# Designing a minibinder against a Yersinia EAL domain-containing protein

Target sequence: MDSRLNIAVDCAFICEPVYQHNGKLLAVELLSRFTTTSFKSPIYTERFLHQLNAQTKAKLLHAQLCEVKNQQKWFIEHQIILSINIDFDMTNAVLNDDDVISLLDSMPFIRLEIMESFPNLGDGAENALLSKLAKRYSLWLDDFGSGNAHLAAASSGFFECVKIDKHFYWQWAGSVTFDNLVTRLREYCQNVVVEGVETHLQYCQLADIGVDAMQGYLFSSCPLEEVSHLPMQYGHFNIR

Starting minibinder: SITLEPVLEVDPDGRTRLVLTVRDAANIRALIRFLARLFRDDDDFRRFMREVFRRYGNEEQVEEWEEELEEVLRERRRR

Computed backbone of the complex, before any changes:
């Protein structure tokens, strides 16, 4: 069948909050959610994004930045970071697309979040593409411990923040190995974030070992257009 | 062997949409298999594909395509 099928899905932008160990809101991670139009059925975001070409990913990034700009006063006023996920296909846009560059430059609270799967992370400080990105932008390293990222990447000096993958956290939580990793990562970057925090007990245990901030299902996400409704303090609703 | 041409649109109510134009689909079964990977829930996928079938097919084609859909879903459960 040689046919053009027009298959539409809705795209919404969601903020997932990152709370510091003292309960203060540090950041939100900007995520895309894809749903079917008629029944709002969820689509696997990662699998869907993988099908997009670099040109379409650049358009999605531009749309994200425009929507973030509509909320920029809140981020600036409260000094809240917004991280946006950048894969290899998007690097040309953030380095060479004047419209994307202009938007990013106008919003200094944005961080580019680089996934552990980004090519050649094992080259550490020798990674020329990451060096270019780091000279222009503040970078966060995502998914540390998921397979490809190593201390070489984290120790490159390119990353302001390292986020530890939830599966790695769940596997190694409470071990000397995990505690030593947190200590080492804090030598290389300003913030260590742990993903996959689902209970208050986990939050407290991570704070006790020196983790700077946490992200996970324990904290409610919101649509980007409602980001100003996020609690500025974790525990405000649970404290006696 | 399926080529996807995604396009970003802003719909009349101001929402950002991603429109996926599928070209060079070898056959309906290959398209169904490809799209099935994007959905976690088989009932969600079934609803989505039935809407696509209704939009692009006549009554005979829709019946045939629904049979192909159920065959693909059966294969998926065996894995």
């Amino acid at each position: 069948m040689d046919s053009r099928l027009n298959i539409a899905v809705d795209c919404a932008f969601i903020c997932e909050p990152v709370y510091q160990h003292n309960g203060k809101l540090l950041a939100v991670e900007l995520l895309s959610r894809f749903t079917t139009t008629s029944f709002k059925s969820p689509i696997y975001t990662e699998r869907f994004l993988h099908q997009l070409n670099a040109q379409t990913k650049a358009k999605l990034l531009h749309a994200q930045l425009c929507e973030v700009k509509n909320q920029q006063k809140w981020f600036i006023e409260h000094q809240i970071i917004l991280s946006i996920n950048i894969d290899f296909d998007m690097t040309n846009a953030v380095l060479n697309d004047d419209d994307v560059i202009s938007l990013l430059d106008s919003m200094p609270f944005i961080r580019l979040e680089i996934m552990e799967s980004f090519p050649n992370l094992g080259d550490g400080a020798e990674n020329a593409l990451l060096s270019k990105l780091a000279k222009r932008y503040s970078l966060w390293l995502d998914d540390f411990g998921s397979g490809n990222a190593h201390l070489a990447a984290a120790s490159s000096g390119f990353f302001e923040c390292v986020k530890i993958d939830k599966h790695f956290y769940w596997q190694w939580a409470g071990s000397v190995t995990f505690d030593n990793l947190v200590t080492r990562l804090r030598e290389y970057c300003q913030n260590v974030v742990v993903e996959g925090v689902e209970t208050h007990l986990q939050y407290c245990q991570l704070a006790d070992i020196g983790v700077d901030a946490m992200q996970g299902y324990l904290f409610s996400s919101c649509p980007l257009e409602e980001v100003s409704h996020l609690p500025m303090q974790y525990g405000h609703f649970n404290i006696r | 062997s399926i080529t996807l041409e995604p396009v970003l649109e802003v719909d009349p109510d101001g929402r950002t949409r991603l429109v996926l134009t599928v070209r060079d689909a070898a056959n309906i079964r290959a398209l169904i298999r490809f799209l099935a990977r994007l959905f976690r829930d088989d009932d969600d996928f079934r609803r989505f594909m039935r809407e696509v079938f209704r939009r692009y097919g006549n009554e005979e084609q829709v019946e045939e395509w629904e049979e192909e859909l159920e065959e693909v879903l059966r294969e998926r459960r065996r894995r």

All structures here are computed, and every effect on binding is an estimate from them, untested by experiment.

## The binder's strands and helices

The first mutant combines L20I and L38Q. Binder L20, on the second strand, pairs its backbone with target I7, while L38, on the first helix, pairs with target Y44 and rests against R47. Both leucines touch target F48. The predicted consequence is weakened binding, and the running best stays unchanged. The mutant cannot be placed reliably on the target, so its contacts are unknown. Disturbed packing around target F48 is a plausible cause.

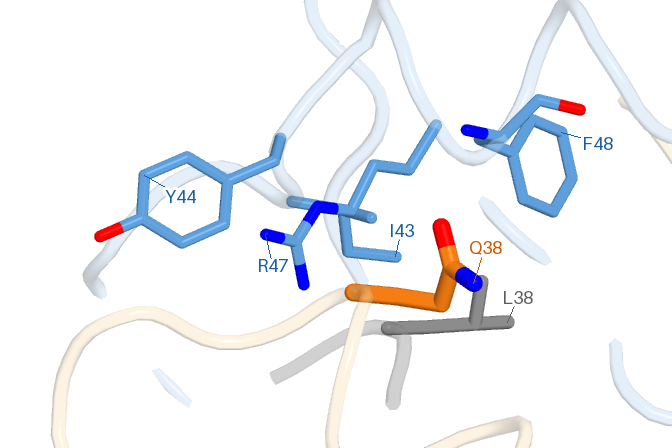
L38Q near target I43, Y44, R47 and F48, with the old side chain gray, the new one orange and target residues blue. The close-ups each come from a single predicted structure, whose polar contacts are dashed; the text goes by what most predictions agree on, which may be fewer bonds.

Next, L38F is paired with Y56F. Binder Y56, on the second helix, lies against target L5 and hydrogen-bonds to the N6 backbone. The modelled grip is about as tight as before, and neither substitution is kept. Binder F38 retains the leucine's contacts and adds target Q51, suggesting room for a larger hydrophobic group. Binder F56 loses the hydrogen bond at little apparent cost.

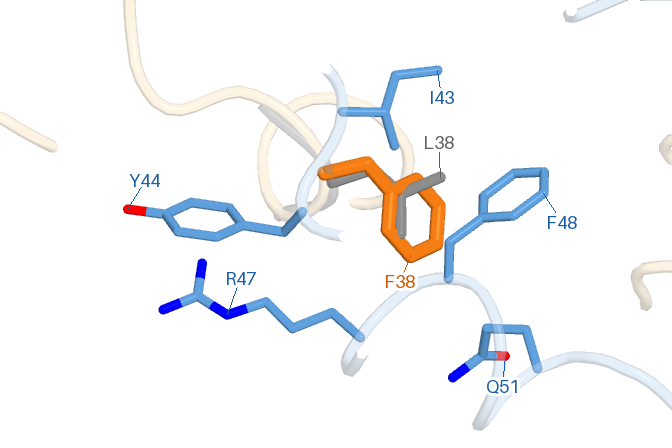
L38F with target I43, Y44, R47, F48 and Q51.

L18F comes with A25R. Binder L18, on the second strand, pairs with target V9 and nestles among F34, F48 and L52; A25, in a loop, has no lasting contact. Versus the running best, this mutant is predicted to bind about equally well, and it is set aside. The new ring also reaches target C11, T56 and L60, while the arginine grazes S3. More contacts need not mean a better fit.

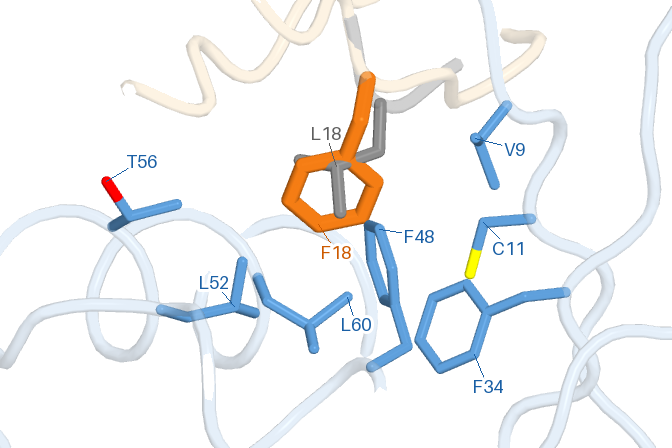
L18F among target V9, C11, F34, F48, L52, T56 and L60.

L18F returns with L8Q, which replaces a first-strand leucine resting on target K59. The calculation suggests unchanged binding, so neither is retained. The glutamine finds no stable partner, and the ring makes its earlier contacts except with target L52. The K59 contact may be dispensable, though the two substitutions could offset each other.

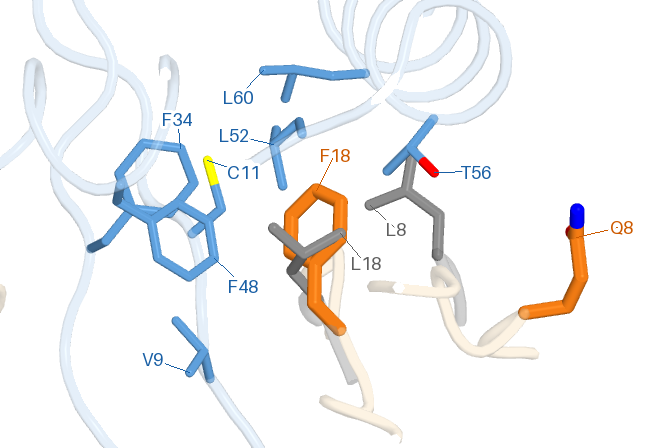
L18F and L8Q, with target V9, C11, F34, F48, L52, T56 and L60.

## The loops and the strand pairing

L4T and F39V alter a first-strand leucine touching target Q51 and a loop phenylalanine lying against target T36 and I43. Binding is predicted to be preserved, and the running best stands. The threonine only brushes Q51. The valine shifts to target F39, while binder R40 and D44 gain hydrogen bonds to the target backbone. This rearrangement may compensate for the missing ring.

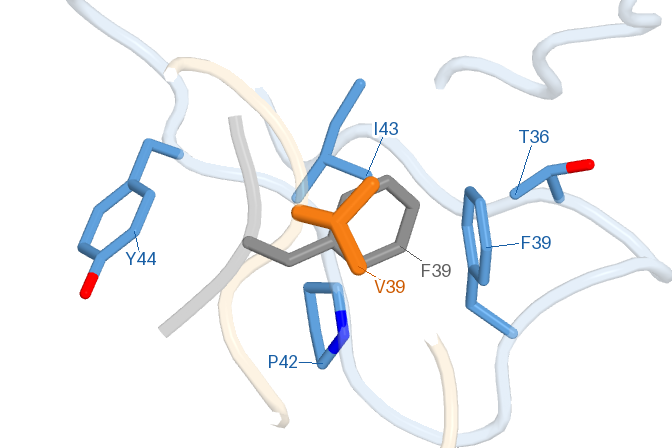
F39V with target T36, F39, P42, I43 and Y44.

The next mutant carries L35F and R40P. Binder L35, on the first helix, touches target I7; R40, in the following loop, lies against target Y44 and hydrogen-bonds to it. The predicted grip is tighter, and this becomes the running best. Binder F35 still meets I7, while P40 gives up the hydrogen bond and settles against target I43 and Y44. Proline may stiffen the loop, or phenylalanine may fill space better; the pair cannot tell us which.

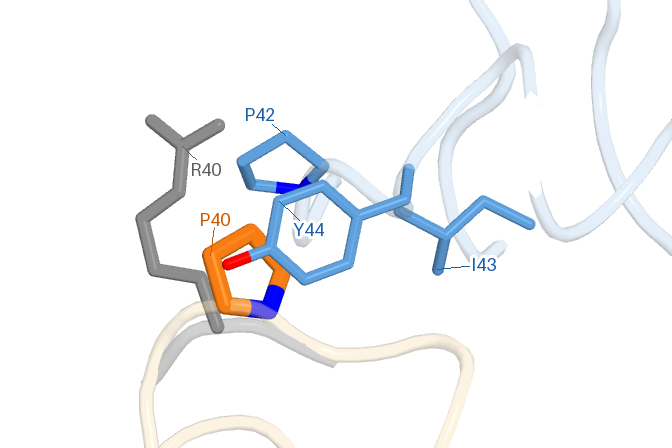
R40P beside target P42, I43 and Y44.

D24L and F34V follow. Binder D24 sits in a loop near the similarly negative target D2, and binder F34, on the first helix, leans on target Q51. Versus the running best, this is probably the weaker binder, and it is dropped. The leucine removes the like-charge pairing and forms a backbone hydrogen bond with target S3, but the valine scarcely reaches Q51. Losing the ring's broad surface may outweigh those gains.

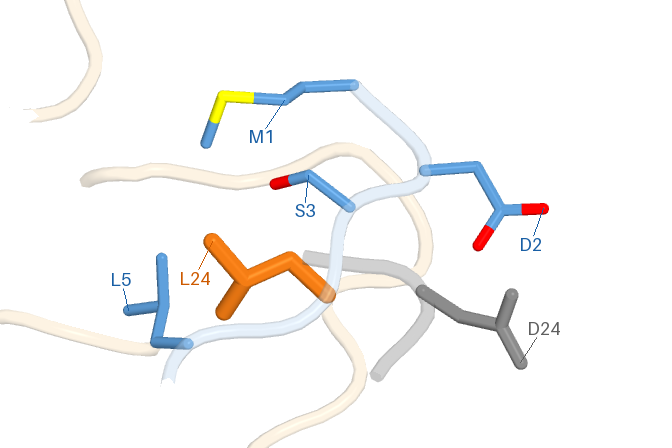
D24L near target M1, D2, S3 and L5.

V22I is tried alone. Binder V22, on the second strand, meets target L5 through both backbone pairing and side-chain packing. Modelling suggests better binding, and I22 joins the running best. The backbone bond persists, although the packing no longer registers, and binder D24 is no longer close to target D2. Reduced repulsion may help, but the contacts do not clearly explain the gain.

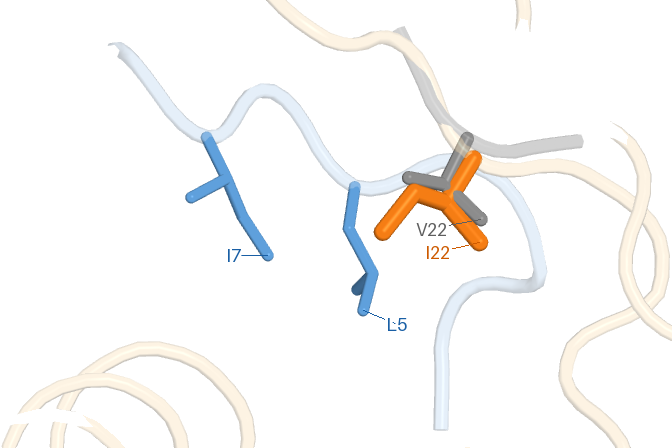
V22I with target L5 and I7.

Y56V replaces the binder tyrosine that touches target L5 and bonds to the N6 backbone. The expected consequence is preserved binding, so the tyrosine stays. The valine hardly reaches L5, but binder R55 takes over both interactions and I22 also touches L5. As with Y56F, the tyrosine appears replaceable.

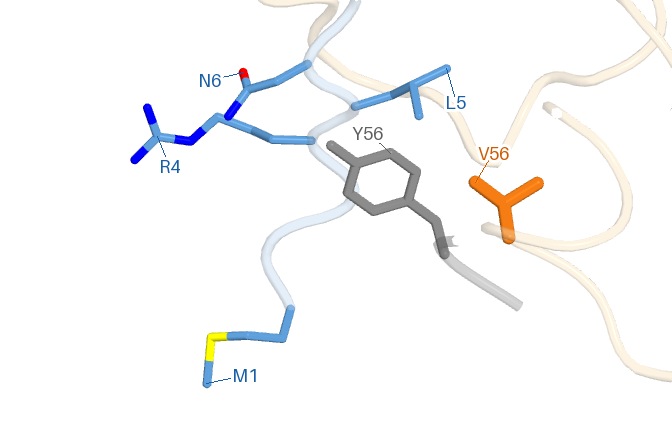
Y56V near target M1, R4, L5 and N6.

## Around target T56 and the loop at I43

P6T is combined with L18I. Binder P6, on the first strand, rests against target L52 and T56; L18 pairs with target V9 and touches F48 and L52. The predicted grip is far tighter, and both enter the running best. Binder T6 keeps the packing and hydrogen-bonds to target T56 through both backbone and side chain. Binder I18 keeps its contacts and also reaches T56.

Unlike proline, threonine offers a backbone NH and a hydroxyl, and both new residues are beta-branched, which suits strands. These features may explain the gain, but neither substitution is tested alone.

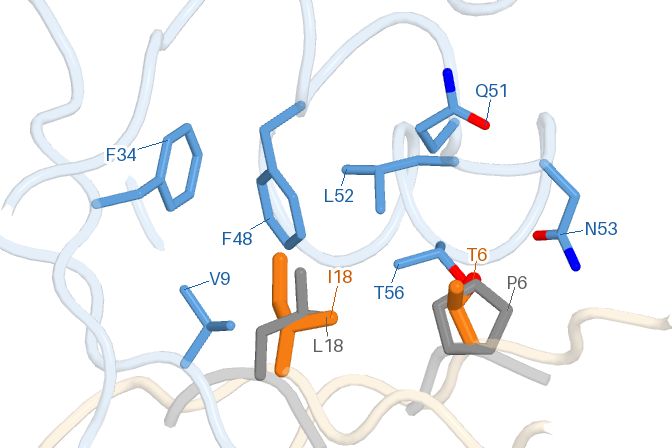
L18I and P6T with target V9, F34, F48, Q51, L52, N53 and T56.

Next are V19A and F39H. Binder V19, on the second strand, skims target N6, I7 and A8, while binder F39 lies against target T36, S41 and I43. This mutant is probably a weaker binder than the running best and is discarded. The alanine grazes only I7, and the histidine retains only I43. Since valine was tolerated at position 39, polarity may matter more than size there; alternatively, alanine may destabilize the strand.

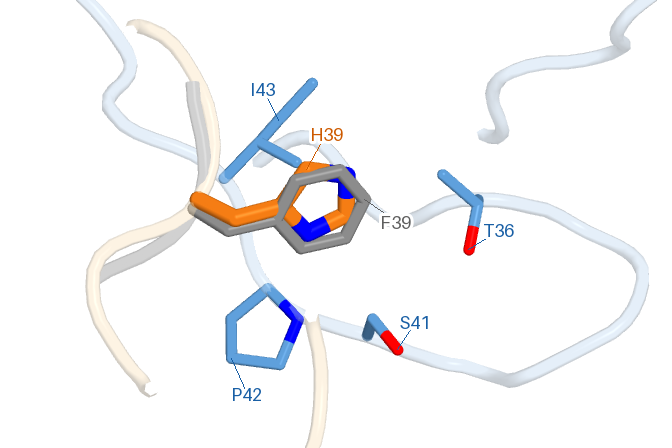
F39H with target T36, S41, P42 and I43.

R17A comes with F34Q. Binder R17, on the second strand, touches target A8 and forms a salt bridge with D10; binder F34 leans on target Q51. The calculation suggests much poorer binding, and neither is kept. Alanine cannot make the salt bridge, a likely cost. The glutamine still touches Q51 and adds a hydrogen bond, yet both mutants lacking the binder's ring at 34 fare worse, so it may matter too.

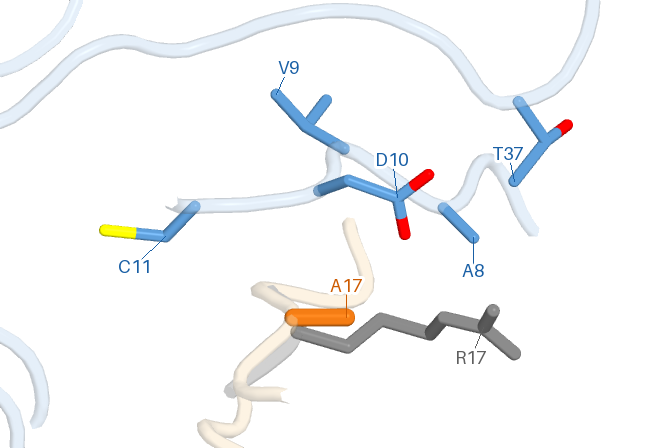
R17A near target A8, V9, D10, C11 and T37.

G14D and P40N change a second-strand glycine just within reach of target E67 and the loop proline resting on target I43 and Y44. The predicted consequence is weakened binding, leaving the running best in place. The aspartate makes no lasting contact, and the asparagine merely brushes Y44. Neighbouring binder L38 also loses target I43. This fits a role for proline in shaping the loop, although replacing a flexible glycine with an acid near E67 could also hurt.

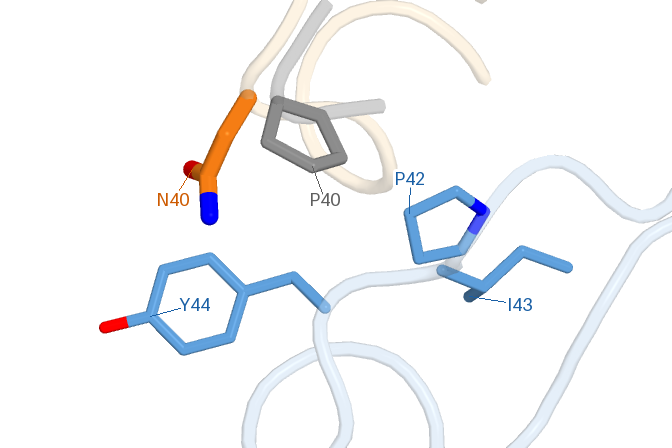
P40N beside target P42, I43 and Y44.

## The second strand and second helix

T21E is paired with I22M. Binder T21 touches target R4 and hydrogen-bonds to N6, while I22 pairs with and lies against target L5. The modelled grip is about the same, and neither is adopted. The glutamate loses the hydrogen bond and forms no salt bridge with R4. The methionine preserves both L5 interactions, suggesting some latitude in shape.

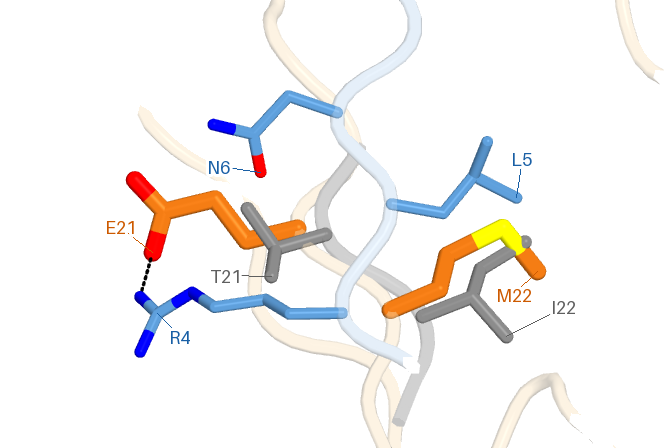
I22M and T21E with target R4, L5 and N6.

D44N removes the charge from a second-helix residue of the binder that touches target S41. Versus the running best, this is probably an equally good binder, and the aspartate stays. The similarly shaped asparagine makes the same contact, so the charge seems unimportant.

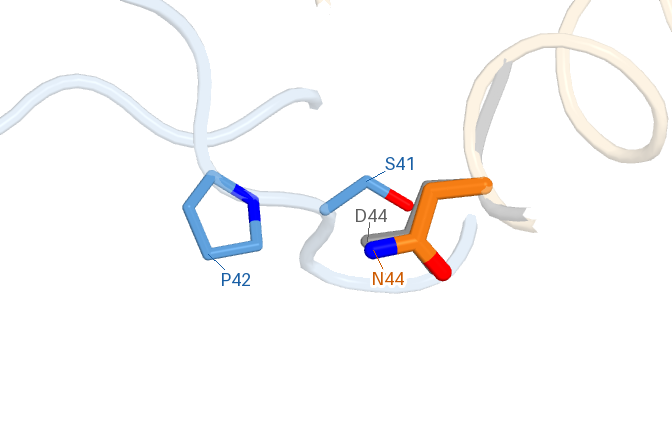
D44N beside target S41 and P42.

## What this target wants

The best design carries P6T, L18I, V22I, L35F and R40P. It is predicted to bind far better than the start, through a confidently modelled interface.

Final sequence: SITLETVLEVDPDGRTRIVLTIRDAANIRALIRFFARLFPDDDDFRRFMREVFRRYGNEEQVEEWEEELEEVLRERRRR

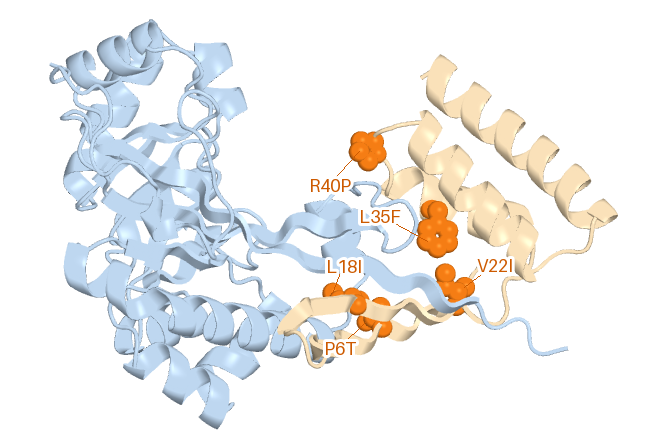
The final complex, with the target pale blue, the binder pale orange and side chains that differ from the start as orange spheres.

The predictions favor a binder strand whose positions 16, 18, 20 and 22 pair backbones with target C11, V9, I7 and L5. Isoleucine at 22 is the only isolated substitution predicted to help. Hydrophobic side chains at binder 18, 20 and 38 gather around target F48, and the largest gain comes from I18 together with T6, which hydrogen-bonds to target T56.

They also favor binder R17 opposite target D10, binder F34 against target Q51, a nonpolar residue at 39, and the pairing of F35 with P40, whose ring meets target I43 and Y44. Binder positions 44 and 56 look more forgiving, and extra bulk at 18 or 38 brings no evident benefit.

The models argue against losing the R17 salt bridge, replacing the ring at 34, or placing glutamine at 38, histidine at 39 or asparagine at 40. Each of these warnings comes from paired substitutions, so the individual blame remains an inference.